# A nanobody against a ParE-like toxin domain

A tryptophan sits on a strand of the target, in a site where leucines, an isoleucine and a phenylalanine share the surface with charged side chains and a glycine-rich loop. The target is a ParE-like toxin domain-containing protein from the PVC group, possibly just one domain of it, and the binder is a nanobody.

Target sequence: MKSRTRPSFWRAYDSLDPRTREAARRAYRLFADDPDHPSLRFKKLGGYEHLWSVRISEQYRAVGERSGEIVVWIWIGTHNDFDKLFG

Starting nanobody: QLQLVESGGGLVQAGGSMRLSCAASGTIINYIFGWHRQAPGKQRELVAKIIFYSTYYDDSVKGRFTISRDNTKNTVYLQMNSLKVEDTAVYYCAAWILNPSKPAYWGQGTQVTVSS

Here is the predicted structure of the unmutated complex.
Amino acid sequence: MKSRTRPSFWRAYDSLDPRTREAARRAYRLFADDPDHPSLRFKKLGGYEHLWSVRISEQYRAVGERSGEIVVWIWIGTHNDFDKLFG
Amino acid sequence: QLQLVESGGGLVQAGGSMRLSCAASGTIINYIFGWHRQAPGKQRELVAKIIFYSTYYDDSVKGRFTISRDNTKNTVYLQMNSLKVEDTAVYYCAAWILNPSKPAYWGQGTQVTVSS
């Protein structure tokens, strides 16, 4: 599984506090090694053709567009903001 | 600021088809788009959205409507097939970036009327 990013992801990432940025980096490394790791909860979003999410931490999620074995990460933020943008 | 102009609405018979267009005043590659509609006396509701290339549809239109985008023409489309009287509404194009603190840009709307 290969990861890529859009500018929208980095704009959201840059607004995170340092602890959450570190959690995101840990999740990214884990995803690169094992996208099926249970802590990631990598899953397709209901209602969307190609959007998938991972758990960064208890309160934070990241969203990506999946095409085969490539995920383009488009956003990261709180679960509340996730519901506003993708719900 | 991004400006949006909808076109393609009008009168159509139930069971018919219609294609709406939303022309943007600038480059759209970093925006996501939605089509919303508002019937008389009702709240504006999301019909479809396209987040880059990933689509979402309200259950009431799934299988009948298709949202698409052409980044080279700075245009977003809504293809509407198997139209029903309850699809009658003003249809609005909206654009935004993935930032919940930023407001969406809206077009002026185009009327779609489906007669039985």
């Amino acid at each position: 599984m290969k990861s890529r990013t859009r500018p929208s992801f980095w704009r959201a990432y840059d607004s995170l506090d340092p602890r959450t940025r570190e959690a995101a980096r840990r999740a990214y490394r884990l995803f690169a090694d094992d996208p099926d790791h249970p802590s990631l909860r990598f899953k397709k979003l209901g209602g969307y053709e190609h959007l998938w999410s991972v758990r960064i931490s208890e309160q934070y999620r990241a969203v990506g567009e999946r095409s085969g074995e490539i995920v383009v990460w488009i956003w990261i933020g709180t679960h509340n903001d996730f519901d506003k943008l993708f719900g | 600021q991004l400006q949006l102009v909808e076109s393609g609405g009008g009168l159509v018979q139930a069971g018919g088809s219609m294609r709406l267009s939303c022309a943007a005043s600038g480059t759209i590659i970093n925006y996501i788009f939605g089509w919303h509609r508002q019937a008389p006396g009702k709240q504006r509701e999301l019909v479809a959205k396209i987040i880059f290339y990933s689509t979402y549809y309200d259950d009431s239109v799934k299988g009948r409507f298709t949202i698409s985008r052409d980044n080279t023409k700075n245009t977003v489309y809504l293809q509407m097939n198997s139209l029903k009287v309850e699809d009658t509404a003003v249809y609005y194009c909206a654009a935004w970036i993935l930032n919940p603190s930023k407001p969406a840009y809206w077009g002026q709307g185009t009327q779609v009327t489906v007669s039985s």

Structures here are modelled and binding changes are judged by a computed score, with nothing measured at the bench. Numbering runs sequentially along each chain, without an antibody scheme.

At the start, binder L98 in CDR3 rests against that tryptophan, target W75, and against target I74, L85 and F86. In CDR2, binder F52 lies against target R6 and I74, binder S54 hydrogen-bonds to target E65, and binder K49 hydrogen-bonds to target Y48 and the backbone of target L85. Each mutant is compared with the parent sequence, meaning the best design so far, and its swaps carry forward only if it becomes the new parent.

## CDR2 along the target's strands and glycine-rich loop

The first mutant combines F52→R and Y53→F, and it is predicted to bind far more weakly. No reliable pose emerges, so only the old contacts can guide us. An arginine replacing binder F52 would probably face the positive charge of target R6, while binder Y53 only grazes target R6 and E65. Repulsion is a plausible cause, but the two swaps cannot be separated.

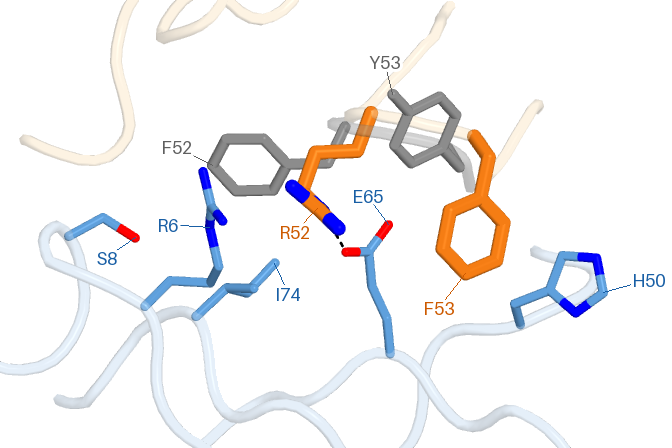
F52→R and Y53→F near target R6, E65 and I74, with old side chains gray, new ones orange and target residues blue. Only one of the repeated predictions is pictured each time, with dashes for its possible hydrogen bonds; the text goes by what most predictions agree on, which may be fewer bonds.

With F52→V and Y57→E, computed binding again drops sharply, and the nanobody cannot be placed with confidence. Valine is hydrophobic but may be too short to span target R6 and I74 as phenylalanine does. Binder Y57 only brushes target G47, although a new charge there could also contribute.

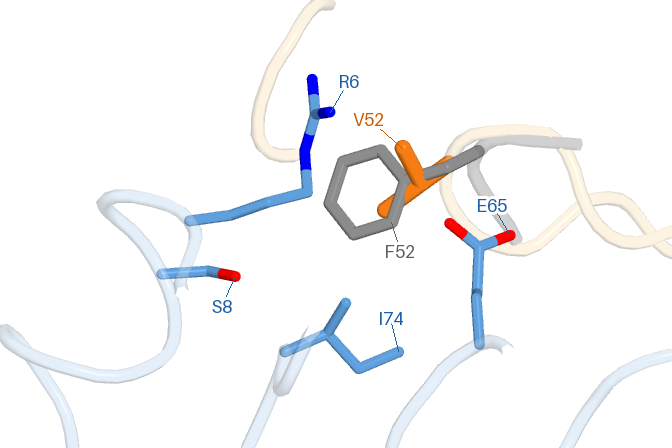
F52→V beside target R6, S8, E65 and I74.

The single swap Y56→K is expected to enhance affinity, and this mutant becomes the parent sequence. Lysine lies against target G47 and Y48 as tyrosine did, a reminder that its long hydrocarbon stem can serve as a packing surface. Elsewhere, binder K49 loses its hydrogen bond to target Y48. The ring appears dispensable, but these contacts do not explain the gain.

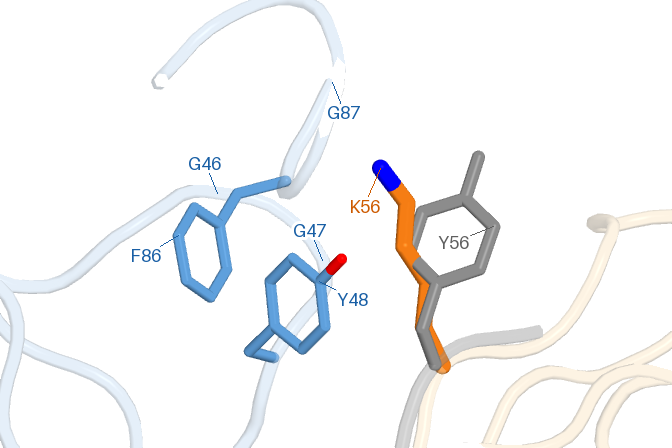
Y56→K beside target G46, G47 and Y48.

Pairing S54→Y with L98→I is predicted to impair binding severely, leaving no trustworthy pose. In the parent, the small binder S54 fits against target L51 while hydrogen-bonding to target E65, and a tyrosine may crowd that spot. Isoleucine branches closer to the backbone than leucine, which could spoil the fit of binder position 98 against target I74, W75, L85 and F86.

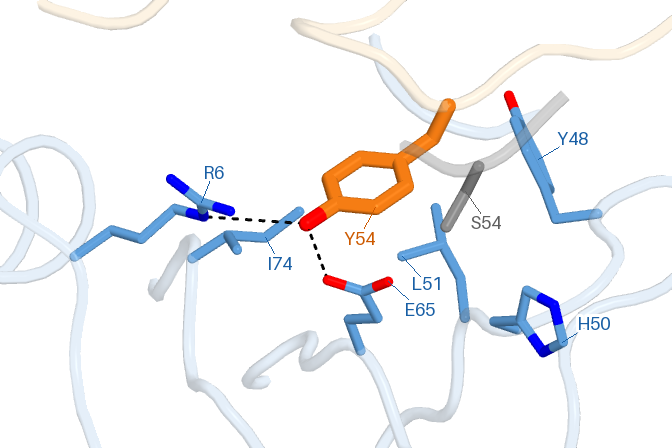
S54→Y among target Y48, H50, L51 and E65.

The mutant carrying F52→R and T55→M is far inferior by the score. Binder R52 forms a salt bridge with target E65, but it also sits near the like charge of target R6 and gives up target I74. Binder Y53 and S54 lose their hydrogen bonds to target E65, while position 55 stays marginal. A new salt bridge, it seems, need not repay the contacts lost around it.

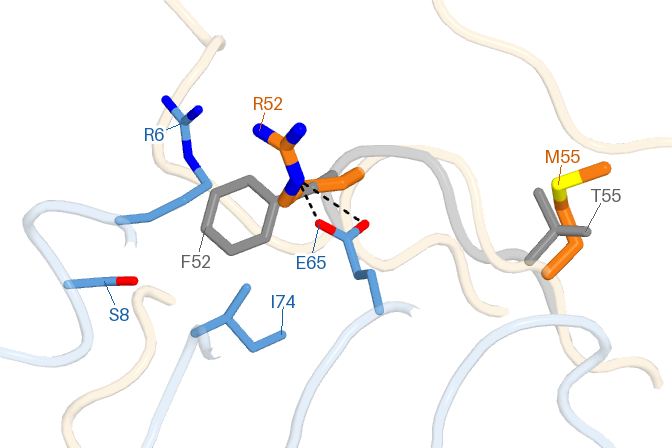
F52→R and T55→M, with target R6, S8, E65 and I74.

Together, K49→L and K56→M are expected to reduce affinity greatly, and the modelled complex is too uncertain to read. Leucine has no side-chain donor to replace the hydrogen bond from binder K49 to the backbone of target L85. Methionine keeps a long, flexible chain at binder position 56 but removes the charge. Either loss could matter.

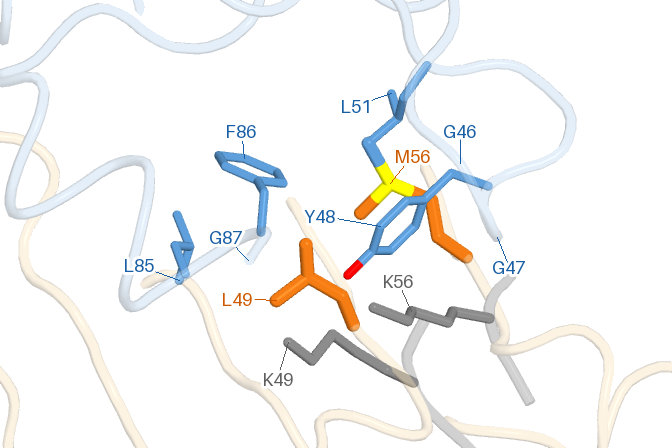
K49→L and K56→M near target G47, Y48, L85 and G87.

## CDR1, CDR2 and CDR3 around the target's helices

Computed binding goes down with N30→R and F52→L. Binder N30 only skims target R11, and arginine there brings two positive charges close together. Binder L52 still touches target R6 and I74, though without the flat face of a ring. Charge repulsion and poorer packing are both reasonable readings.

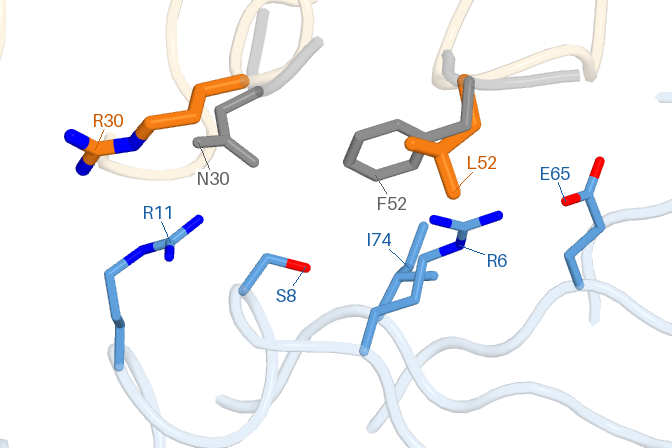
N30→R and F52→L, with target R6, R11 and I74.

The swaps I32→V and S101→A are predicted to improve binding, and both pass into the parent sequence. Neither position has a steady contact with the target, before or after. Binder K49 regains its hydrogen bond to target Y48, so the effect may be indirect, perhaps through the way the loops settle. Direct contacts offer no explanation.

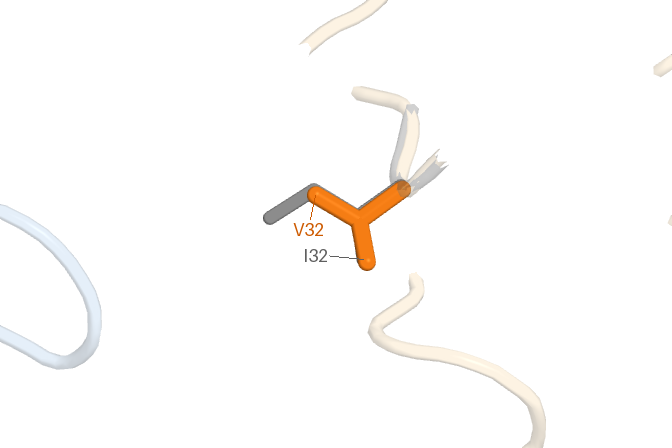
I32→V, with no target residue near enough to be drawn.

A mutant with W96→R and I97→S is predicted to bind more tightly and becomes the parent. Binder W96 hardly reaches target L85, whereas R96 lies along both target K84 and L85, despite the like charge of K84. Binder position 97 remains peripheral.

The surroundings shift too. Binder V32 now meets target L85, binder Y53 leans on target E65, and binder L98 gains a backbone hydrogen bond with target W75. Meanwhile, binder I51 draws away from target Y48 and F86, and binder K49 loses its bond to target Y48. The gain may reflect this broader reseating.

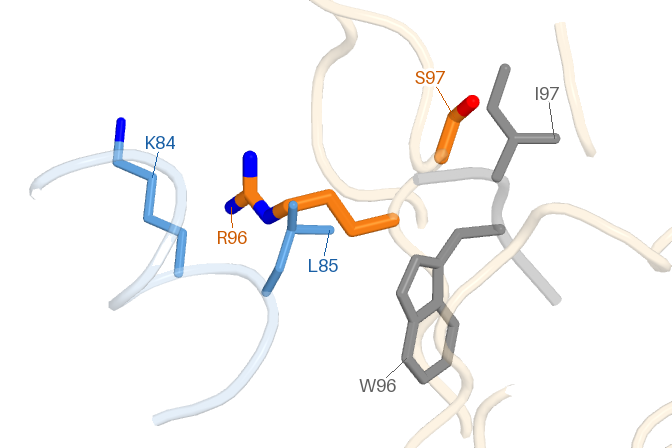
W96→R and I97→S beside target K84 and L85.

With I51→V and N99→D, computed binding goes up, and both swaps are carried forward. Binder I51 has only glancing contacts in the parent, yet the smaller valine settles against target L51 and I74. Aspartate is about the size of asparagine, and its charge turns the hydrogen bond from binder position 99 to target R11 into a salt bridge. Both changes make chemical sense, and neither is tested alone.

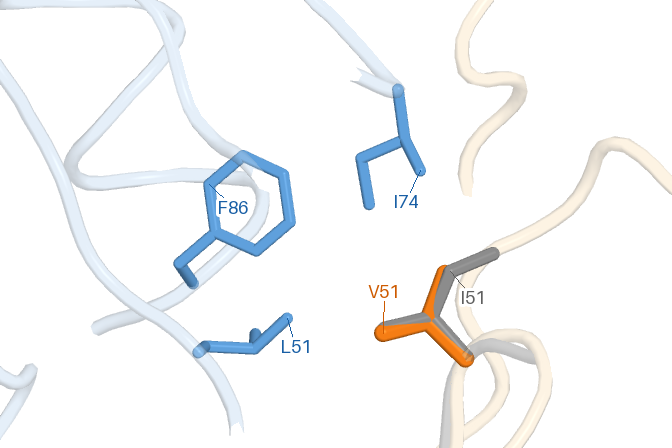
I51→V among target L51, I74 and F86.

## The target's C-terminal backbone

Combining V32→F with K56→M is expected to reduce affinity by a large margin. Both positions keep their partners: binder F32 touches target L85, and binder M56 touches target G47 and Y48. However, binder K49 loses its hydrogen bonds to the backbone of target K84, L85 and G87 and bonds to target Y48 instead. A lysine suits the exposed backbone oxygens at a helix end, so that loss may outweigh the contacts gained elsewhere. Both mutants containing K56→M fare badly, but each carries another swap.

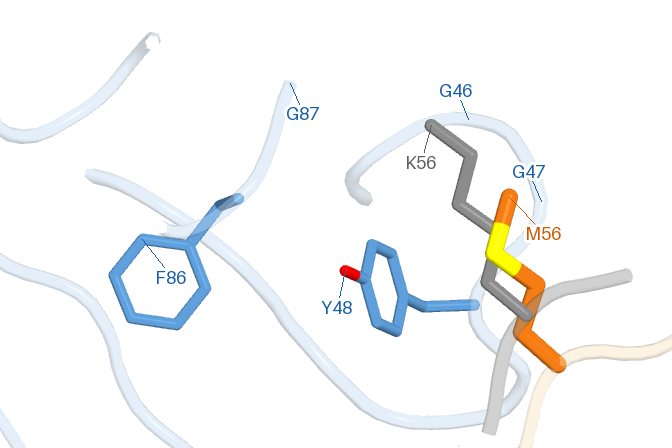
K56→M near target G47, Y48, F86 and G87.

## Around target E65 and R11

The pair S54→W and D99→W is predicted to impair binding heavily. Binder W54 spreads over target L51, E65 and I74 and still hydrogen-bonds to E65, but binder positions 53 and 54 lose their backbone hydrogen bonds to it. Binder W99 touches target A12 and gives up the salt bridge with target R11, and binder F52 loses target R6. The added bulk appears to displace well-matched contacts.

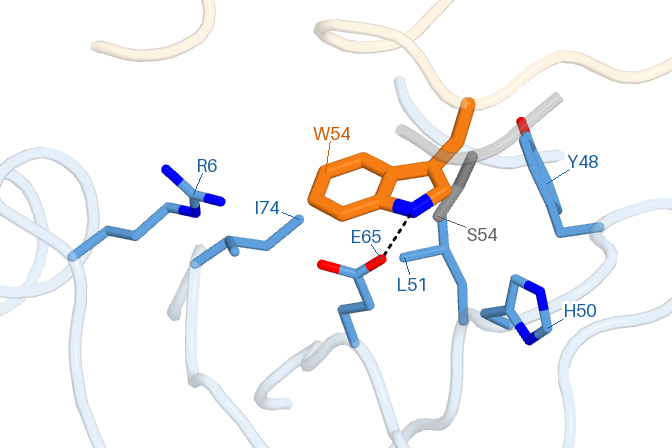
S54→W with target R6, L51, E65 and I74.

The mutant with N30→D and D99→T is inferior by the score. In effect, the salt bridge to target R11 moves from CDR3 to CDR1: binder D30 makes it in place of the hydrogen bond from N30, while binder T99 scarcely reaches the arginine. Binder S54 also loses its backbone hydrogen bond to target E65. This suggests that it matters which position supplies the negative charge.

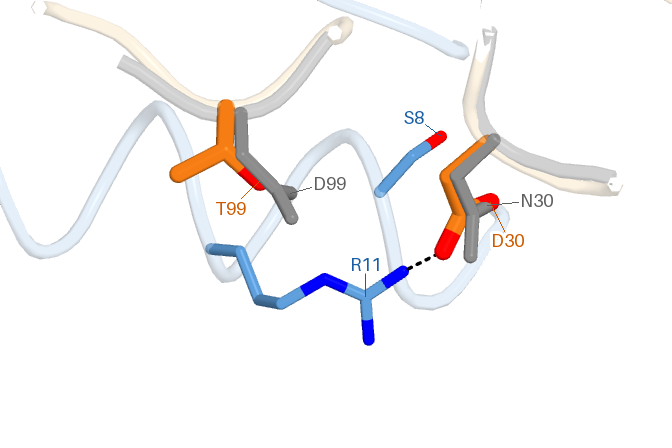
N30→D and D99→T beside target S8 and R11.

Computed binding falls steeply with F52→L and S97→R. Binder L52 keeps target R6 and I74 and adds target E65, but binder Y53 and S54 lose their backbone hydrogen bonds to that glutamate. Binder S97 only brushes target L85, whereas R97 comes close to target R11. As in the earlier F52→L mutant, the lost ring and a likely repulsion from target R11 cannot be told apart.

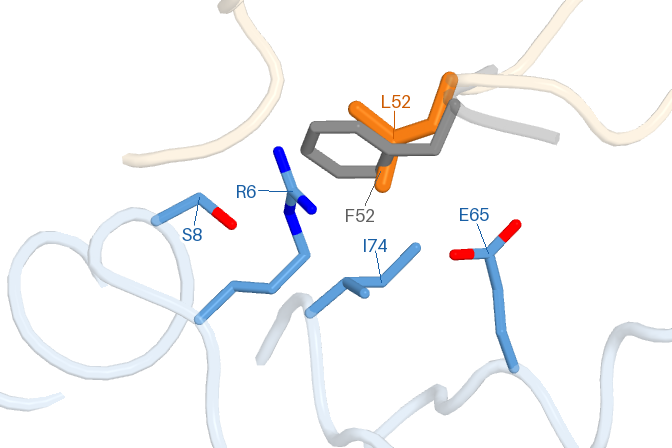
F52→L near target R6, S8, E65 and I74.

With S54→Q and D99→Y, the nanobody is predicted to bind more weakly. Binder Q54 stays against target L51 but leaves target E65, hydrogen-bonding to the backbone of target H50 instead. Binder Y99 lies against target S8 and R11 with no charge to pair with the arginine, and binder N30 loses its hydrogen bond to target R11. The new contacts seem a poor trade for these polar pairings.

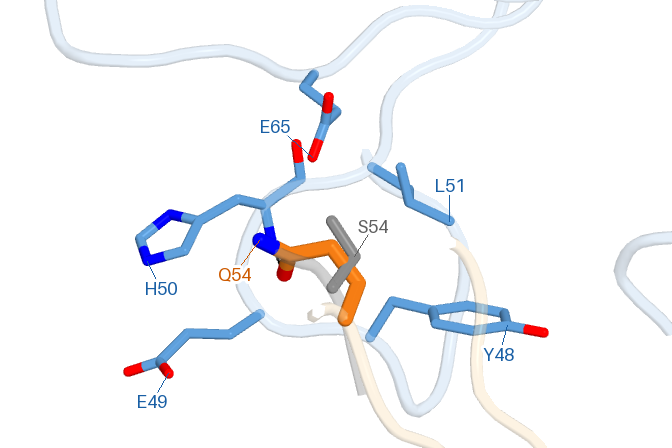
S54→Q beside target H50, L51 and E65.

A large reduction in affinity is expected from F52→Y and S54→F. Binder Y52 keeps target I74 and hydrogen-bonds to target S8, but no longer touches target R6. Binder F54 covers target L51 and E65 without the hydrogen bonds that serine made. Binder Y53 exchanges its backbone bond to target E65 for another hydrogen bond, which may be too little to satisfy a carboxylate now beside a nonpolar ring.

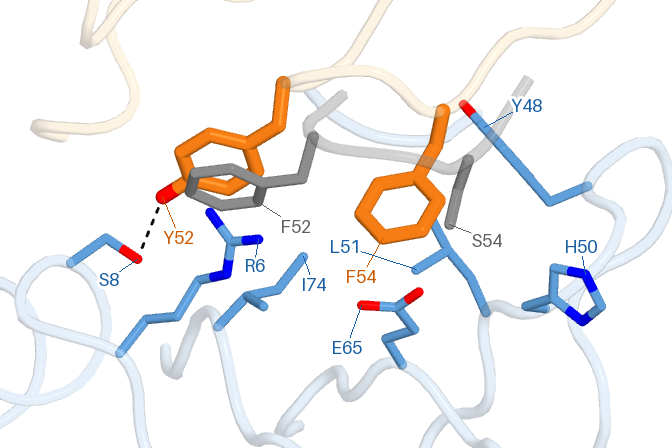
F52→Y and S54→F among target R6, S8, L51, E65 and I74.

The swaps Y53→M and T55→W leave computed binding about the same, so the parent sequence stays. Binder M53 no longer rests against target E65 but keeps the backbone hydrogen bond, which needs no particular side chain. Binder T55 only skims the target loop, while W55 lies against target E49 and H50 and bonds backbone to backbone with E49. Extra contact does not guarantee a predicted gain, though the two swaps might also offset each other.

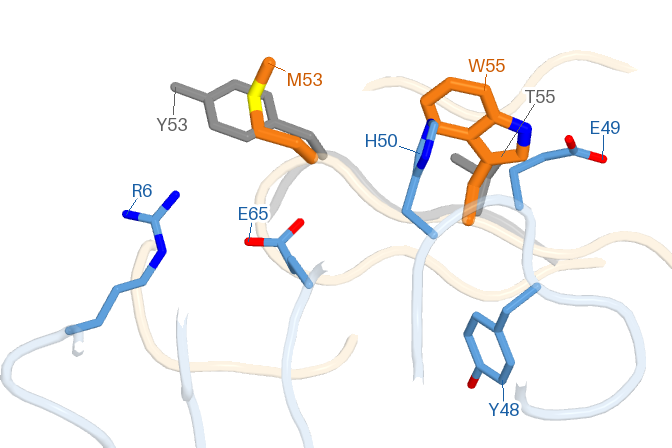
Y53→M and T55→W with target Y48, E49, H50 and E65.

## The interface as a whole

The best design carries I32→V, I51→V, Y56→K, W96→R, I97→S, N99→D and S101→A. It is predicted to bind far more tightly than the starting nanobody, and its interface is modelled with confidence.

Final nanobody: QLQLVESGGGLVQAGGSMRLSCAASGTIINYVFGWHRQAPGKQRELVAKIVFYSTKYDDSVKGRFTISRDNTKNTVYLQMNSLKVEDTAVYYCAARSLDPAKPAYWGQGTQVTVSS

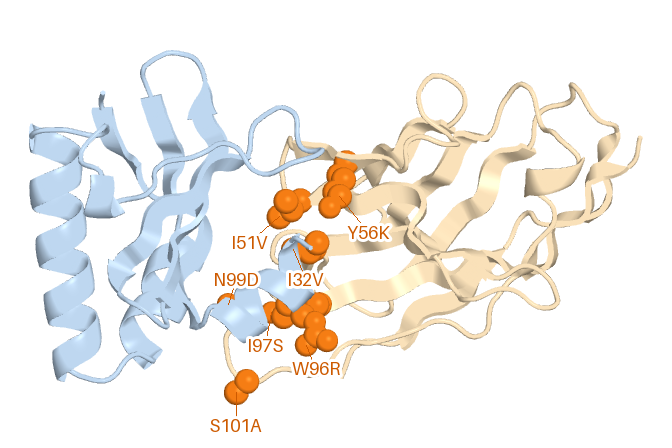
The final complex, with the target pale blue, the binder pale orange and side chains that differ from the start as orange spheres.

The predictions favor a binder with closely fitted hydrophobic side chains and well-placed polar ones. Only Y56→K is tested alone, so the other preferences are inferred from paired swaps and modelled contacts.

In CDR2, they favor a compact hydrophobic residue at 51 against target L51 and I74, phenylalanine at 52 against target R6 and I74, and a small serine at 54 that hydrogen-bonds to target E65. Lysine suits binder position 49, facing the target's C-terminal backbone, and position 56, along target G47 and Y48. In CDR3, they favor leucine at 98 against target W75, L85 and F86, aspartate at 99 opposite target R11, and the long arginine at 96 along target K84 and L85. From CDR1, N30 adds a hydrogen bond to target R11, and V32 touches target L85.

The predictions argue against bulk at binder position 54, replacing F52 or either of those lysines, removing the negative charge from 99, and bringing a positive charge close to target R6 or R11.